# Nanobody mutations at the surface of a PTS EIIB component

The target was the N-acetylgalactosamine-specific PTS system EIIB component 1 from Enterobacteriaceae.

Target sequence: MSSPNILLTRIDNRLVHGQVGVTWTSTIGANLLVVVDDVVANDDIQQKLMGITAETYGFGIRFFTIEKTINVIGKAAPHQKIFLICRTPQTVRKLVEGGIDLKDVNVGNMHFSEGEKANQQ

Starting nanobody, numbered sequentially along the chain: EVQLVESGGGLVQAGGSLRLSCAASGFTFRLYDMGWYRQAPGKQRVVVASIGTDGSADYSNSVKGRFTISRDNAKNTVYLQMNSLKPEDTAVYYCAKISGFVGTGDGDDVDYWGQGTQVTVSS

A model of the two together, with the target as the first chain:
């Protein structure tokens, strides 16, 4: 697998929302949001909504399943500076198990069950 | 539903020009890379040209300098200007909505294909 230019990977159960996600994209110098989620990859309505957010700030966006990501992310061009967005830590684990090198992972604000909130800080 | 409708194909003599158009609907056009692919009889469908959301273009070696891809986000349309046509350019040309990354050549990144438009270049 080629080494794509993935600047940051973020776990956020709301994926692309509000100013926080878009602010992170601008701050790290990314020009392409890659949303990895098996549901959103097949949901044109959610894609349109998240696309409006990306378009507002002039960024490209892609919507992949986990399987599609493993197969294609290495084909990204060097000028594509990727901010990878995953819904859950399990999504990230599956990508790594598929051979993707994710060196920088950030855990965003997430709503967890009571037990999970105790472990997040 | 996603629809890609190609037009502008036809019969042309070698050295001539054609302009292909692809009208897109059913998705937010400006958020997606787009491409032109072609398939000659009995051969694989291969990339001809691709264009990113930022307007950056890539071309296969066989068409560089002769073909120009462009997009008009206000009209949801992608174009292929084909100049200096050769008989080996004869193929069905397909518009593609790219969900992966541009220019893979085998269509692995293509979400949706158009129905295709025939281009025939006679000697």
């Amino acid at each position: 697998m080629s080494s794509p230019n993935i600047l940051l990977t973020r776990i956020d159960n709301r994926l692309v929302h509000g100013q926080v996600g878009v602010t992170w994209t601008s701050t790290i110098g990314a020009n392409l949001l890659v949303v990895v989620d098996d549901v959103v990859a097949n949901d044109d309505i959610q894609q349109k909504l998240m696309g409006i957010t990306a378009e507002t700030y002039g960024f490209g966006i892609r919507f992949f399943t986990i399987e599609k990501t493993i197969n294609v992310i290495g084909k990204a061009a060097p000028h594509q500076k990727i901010f990878l967005i995953c819904r859950t830590p399990q999504t990230v684990r599956k990508l790594v198990e598929g051979g993707i090198d994710l060196k920088d992972v950030n855990v965003g604000n997430m709503h967890f069950s009571e037990g999970e909130k105790a472990n997040q800080q | 539903e996603v629809q890609l409708v190609e037009s502008g194909g036809g019969l042309v003599q070698a050295g001539g020009s054609l302009r292909l158009s692809c009208a897109a609907s059913g998705f937010t056009f400006r958020l997606y890379d787009m491409g032109w692919y072609r398939q000659a009889p009995g051969k694989q469908r291969v990339v001809v040209a691709s264009i990113g959301t930022d307007g950056s273009a890539d071309y296969s070696n066989s068409v560089k300098g002769r073909f120009t891809i462009s997009r008009d986000n206000a009209k949801n349309t992608v174009y292929l200007q084909m100049n200096s046509l050769k008989p080996e350019d004869t193929a069905v040309y397909y518009c593609a909505k790219i969900s992966g990354f541009v220019g893979t050549g085998d269509g692995d990144d293509v979400d949706y294909w158009g129905q295709g438009t025939q281009v025939t270049v006679s000697s």

All structures and outcomes here came from computational prediction, and none was measured in a laboratory.

## 1. D33->T and F101->Y

With D33->T in the nanobody's CDR1 and F101->Y in its CDR3, predicted binding was far weaker than for the starting design, the first parent sequence. D33 had formed a salt bridge with target R62, while F101 had nestled among target L32, F64, V72, I73, K75, A76, Q80 and I82. The candidate could not be placed reliably. Losing the charge, bringing a hydroxyl into that largely nonpolar pocket, or both may have been responsible.

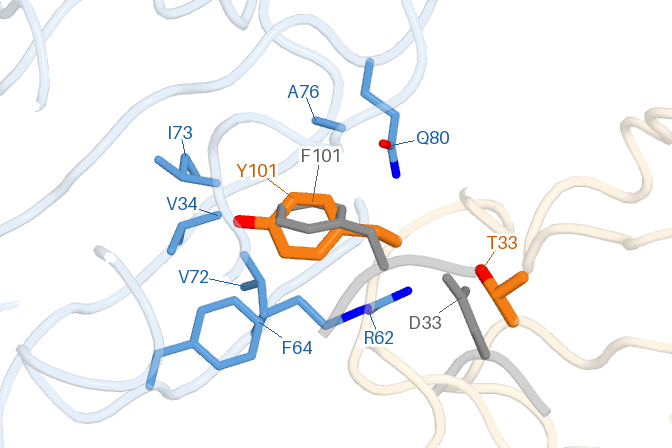
F101->Y and D33->T near target R62, F64, V72 and Q80, with old side chains gray, new ones orange and target residues blue. In every panel, a dashed line is a polar contact in that particular model; the text counts only contacts that most of the models share.

## 2. F101->R

On its own, F101->R made the nanobody far less likely to bind, by the model. No dependable complex emerged, probably because a charged guanidinium group was a poor substitute for a phenyl ring beside target F64, V72 and I73.

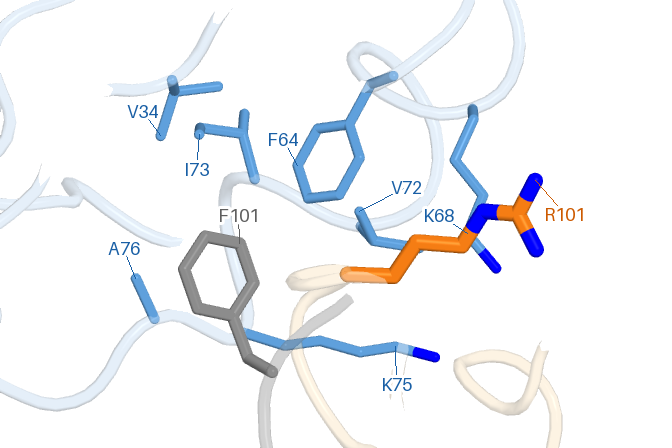
F101->R overlaid on the parent's bound position, near target F64, V72, I73 and K75.

## 3. F101->Q

The mutation F101->Q was predicted to impair binding severely. The ring's contacts gave way to no well-defined interface. Glutamine is polar but neutral, which suggested that the pocket needed nonpolar surface and that avoiding charge was not enough.

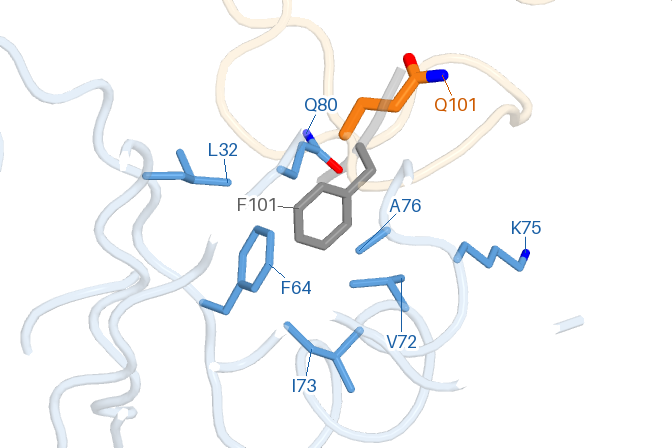
F101->Q among target L32, F64, I73 and A76.

## 4. A57->T and F101->Y

Combining A57->T in CDR2 with F101->Y gave much weaker predicted binding. A57 had made no lasting contact with the target, and the candidate's placement was uncertain. Tyrosine, shared with the first candidate, was the likelier cause, although it was not tested alone.

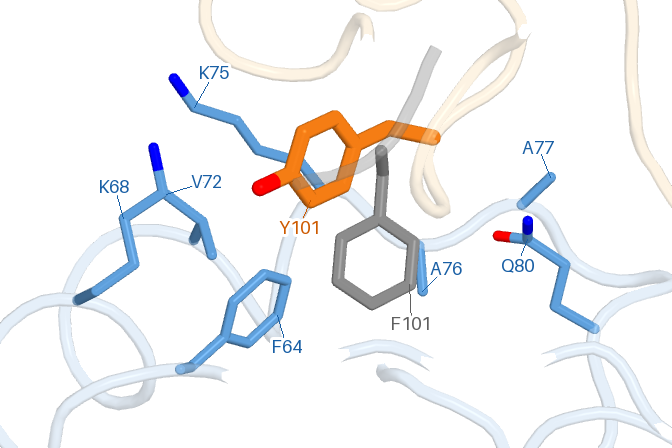
F101->Y beside target F64, V72, A76 and Q80.

## 5. Y32->E and F101->I

A candidate carrying Y32->E and F101->I was about as likely to bind as the parent sequence, by the model, and was not adopted. Isoleucine reached only target F64 and A76, while nanobody position 32 traded a hydrogen bond to target Q47 for a salt bridge to R62.

The nanobody also shifted. Its R30 lost target E55, its L31 left target G51 for E55 and G58, and its D33 gained a hydrogen bond to target Q80. The new interactions may have offset a less well-filled pocket.

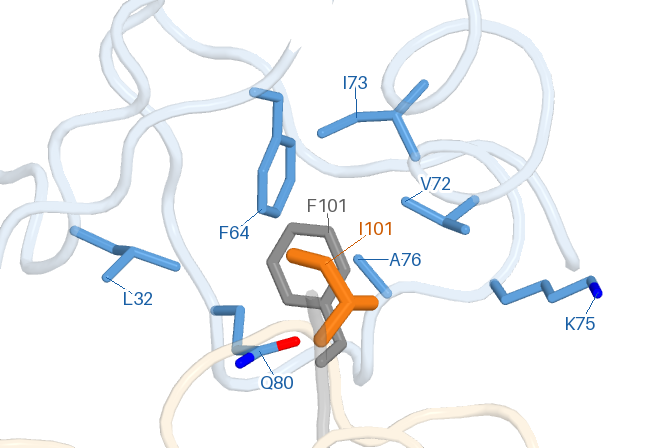
F101->I near target F64, V72 and A76.

## 6. D58->S and D109->E

Predicted binding was essentially unchanged by D58->S in CDR2 and D109->E in CDR3, so the parent sequence stayed. Position 58 had no persistent partner in either form. E109 gave up the aspartate's contact with target V72, nanobody Y32 lost its bond to target Q47, and nanobody L31 gained contact with target E55. Neither lost interaction appeared essential.

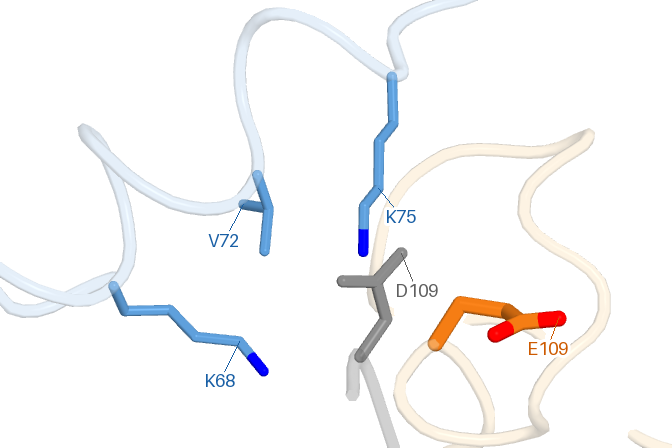
D109->E near target K68, V72 and K75.

## 7. S56->Q

The CDR2 mutation S56->Q was predicted to impair binding. Serine had only grazed target H79, yet the glutamine candidate had no reliable bound arrangement. So marginal a contact did not explain the decline.

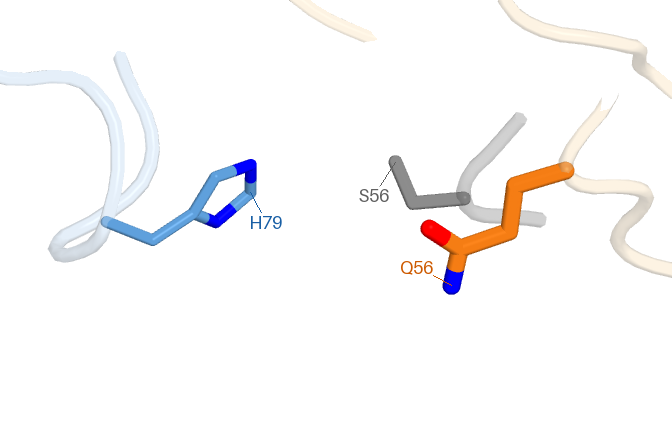
S56->Q beside target H79.

## 8. T53->L and F101->R

With T53->L in CDR2 and F101->R, the nanobody was far less likely to bind, by the model. T53 had lightly brushed target G60 and R62, and the new complex was poorly defined. Arginine at 101 had already caused a large loss alone, so little could be learned about the leucine.

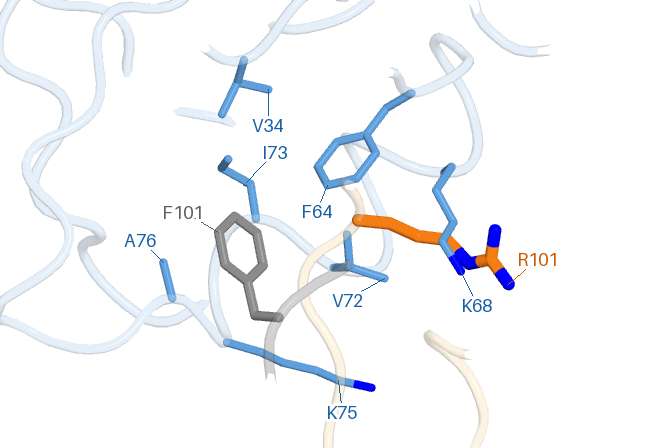
F101->R superimposed on the parent's bound position, near target V34, F64, V72 and I73.

## 9. R30->S and F101->E

Together, R30->S and F101->E left predicted binding far weaker. Nanobody R30 had lain against target E55 and formed a salt bridge with it. The mutations removed that positive charge and put a carboxylate in place of the pocket's ring, and no convincing complex remained. Either could have contributed.

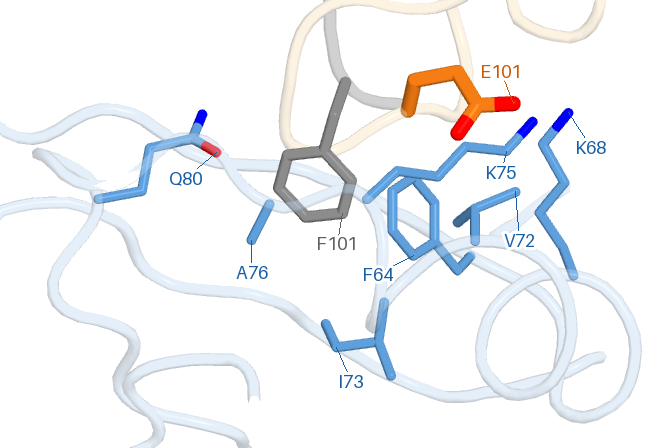
F101->E among target F64, V72, I73 and K75.

## 10. S56->R and G100->A

The pair S56->R and G100->A left predicted binding about the same and was not carried forward. In CDR3, A100 kept its backbone hydrogen bond to target R62 and added contact with V72, while nanobody T28 reached target K48. R56 found no steady partner. The added contacts brought no evident net benefit.

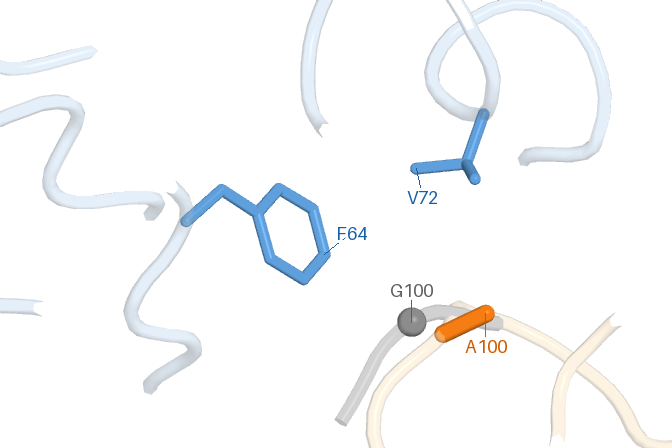
G100->A near target F64 and V72.

## 11. L31->S

The CDR1 mutation L31->S was predicted to improve binding greatly, and this candidate became the parent sequence. Leucine had rested against target G51 and I61. Serine instead lay against target G60 and hydrogen-bonded to the backbone of F59, while its own backbone bonded to target R62 and to the backbone of I61.

Nearby, nanobody T28 gained contact with G51 and I52 on a target helix, and nanobody Y32 exchanged its bond to target Q47 for contact with I61. The small polar side chain probably let CDR1 approach closely enough to pair with the target's strand.

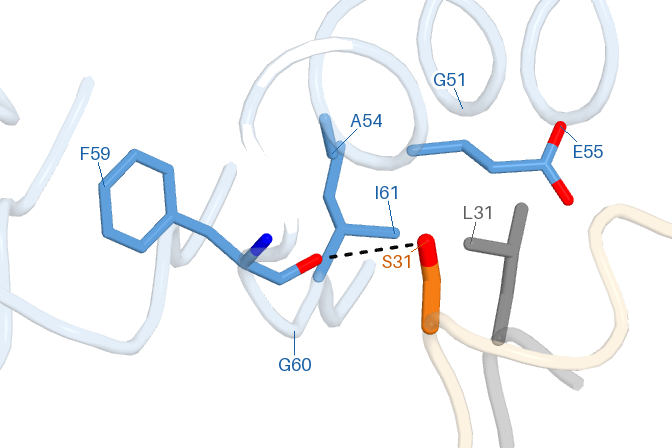
L31->S beside target G51, E55, F59, G60 and I61.

## 12. T28->K

Introducing T28->K made predicted binding far weaker than for the new parent sequence. Threonine had fitted against target G51, I52 and E55, whereas the lysine candidate could not be positioned with confidence. A long, charged side chain was probably hard to accommodate so close to the helix, even with an acidic residue nearby.

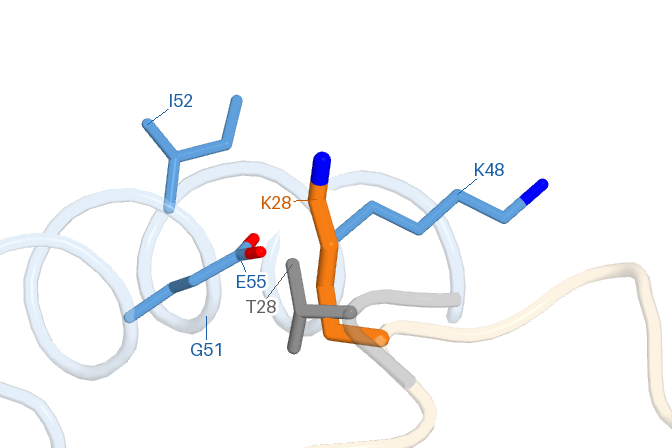
T28->K near target K48, G51, I52 and E55.

## 13. F101->R

In the S31 background, F101->R was predicted to impair binding severely. Here the phenylalanine had also touched target V34 and made backbone hydrogen bonds to target R62 and Q80. With arginine no credible complex formed, suggesting that the new CDR1 contacts could not replace the filled pocket.

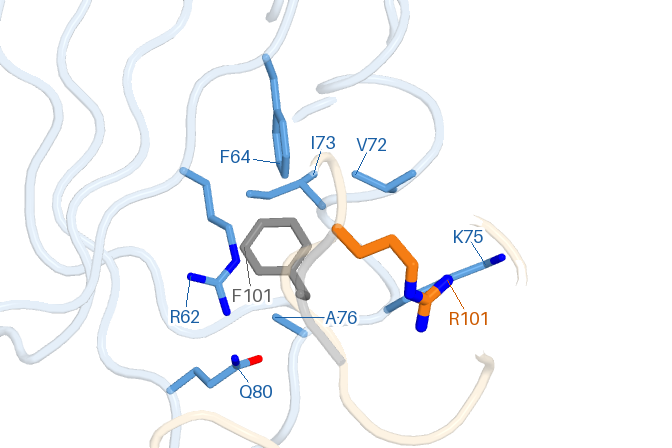
F101->R among target R62, F64, V72 and Q80.

## 14. G103->A

The CDR3 mutation G103->A made the nanobody more likely to bind, by the model, and joined the parent sequence. Neither residue contacted the target consistently, so the contacts offered no explanation. Alanine may have restricted the loop's flexibility near F101.

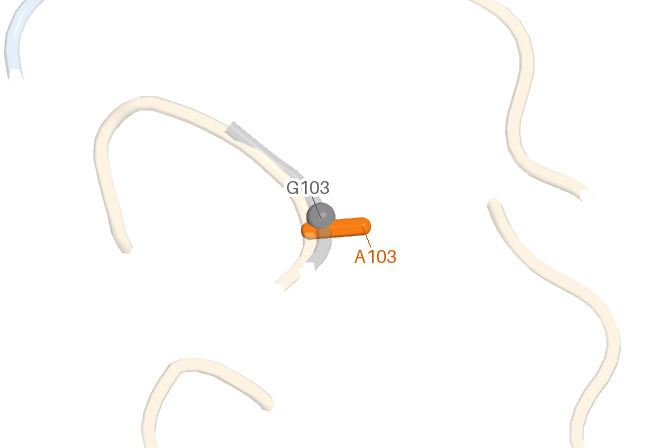
G103->A, with no target residue close enough to be drawn.

## 15. T53->L and S99->G

Predicted binding was stronger with T53->L and S99->G, and both were carried forward. Position 53, which had no steady contact in this parent sequence, now just reached target F59 and G60. Position 99 in CDR3 skimmed target R62 and F64 before and after. These faint contacts did not account for the gain, and neither mutation could be credited separately.

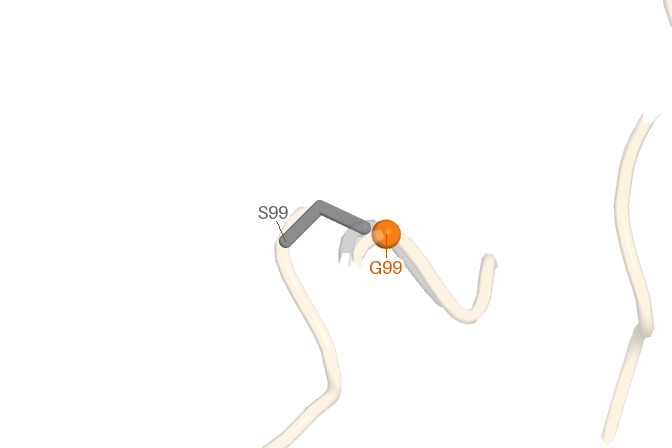
S99->G, with no target residue near enough to be shown.

## 16. F101->V

With F101->V, the candidate was far less likely to bind, by the model. Valine retained contact with target F64, K75 and A76 and a backbone bond to Q80. It no longer reached target L32, V34, V72, I73 or I82 and lost the bond to R62, while nanobody Y112 lost its hydrogen bond to target D44. Nonpolar character apparently did not suffice without the ring's size and shape.

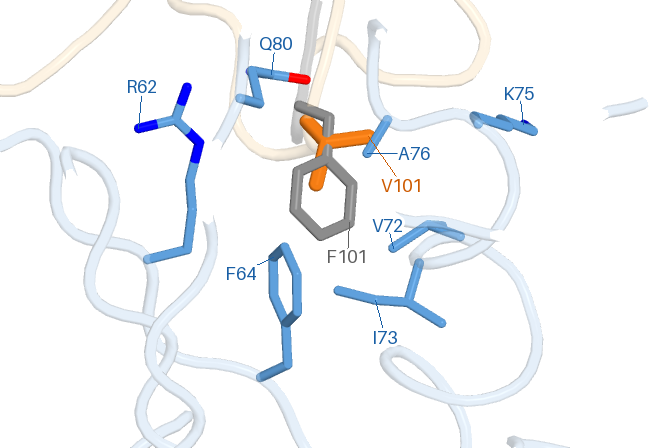
F101->V near target F64, K75, A76 and Q80.

## 17. S31->L

The reversion S31->L gave much weaker predicted binding. Leucine leaned on target G51, A54 and E55 and kept the backbone bond to R62, but the hydrogen bonds to the target backbone at E55, F59 and I61 disappeared. Nanobody T28 also lost target I52. This supported the inference that serine allowed a close, hydrogen-bonded fit.

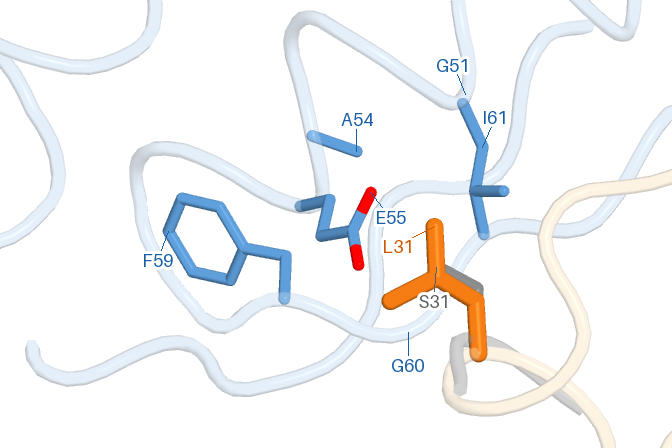
S31->L beside target A54, E55, F59 and I61.

## What the predictions favored

The best design overall was candidate 15, carrying L31->S, T53->L, S99->G and G103->A. Its interface was modelled with confidence, and its predicted binding was far stronger than that of the starting nanobody.

Final sequence: EVQLVESGGGLVQAGGSLRLSCAASGFTFRSYDMGWYRQAPGKQRVVVASIGLDGSADYSNSVKGRFTISRDNAKNTVYLQMNSLKPEDTAVYYCAKIGGFVATGDGDDVDYWGQGTQVTVSS

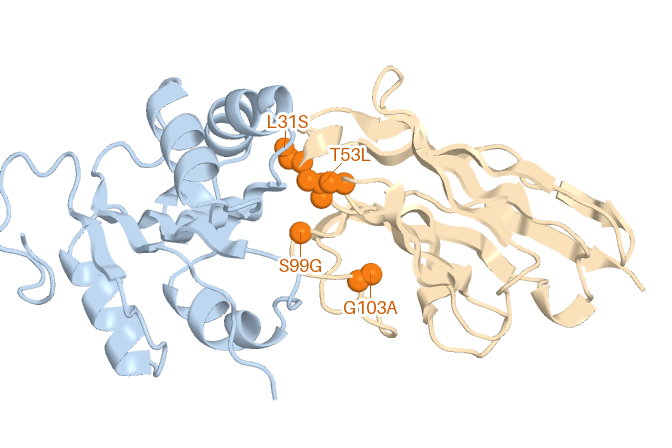
The whole final complex, with the target pale blue, the nanobody pale orange and side chains that differ from the start as orange spheres.

The predictions favored two anchors on the nanobody. One was phenylalanine at 101, filling the nonpolar pocket around target F64, V72 and I73. The other was a small hydrogen-bonding serine at 31 against target F59 to R62, supported by a compact threonine at 28 on the neighboring helix.

Around these anchors, nanobody D33 and D108 formed salt bridges with target R62 and K75, respectively. The backbones of nanobody F29 and R30 bonded to target E55, that of G100 bonded to target R62, and Y112 bonded to target D44, though none of these positions was tested alone. Alanine at 103 and the pairing of L53 with G99 were also favored, despite little direct contact.

The choices to avoid, by the model, were leucine at 31, lysine at 28, glutamine at 56, and charged, polar or small side chains at 101. Tyrosine at 101 fared poorly in both combinations tried, and isoleucine held level in its one trial, alongside Y32->E and with a shifted interface.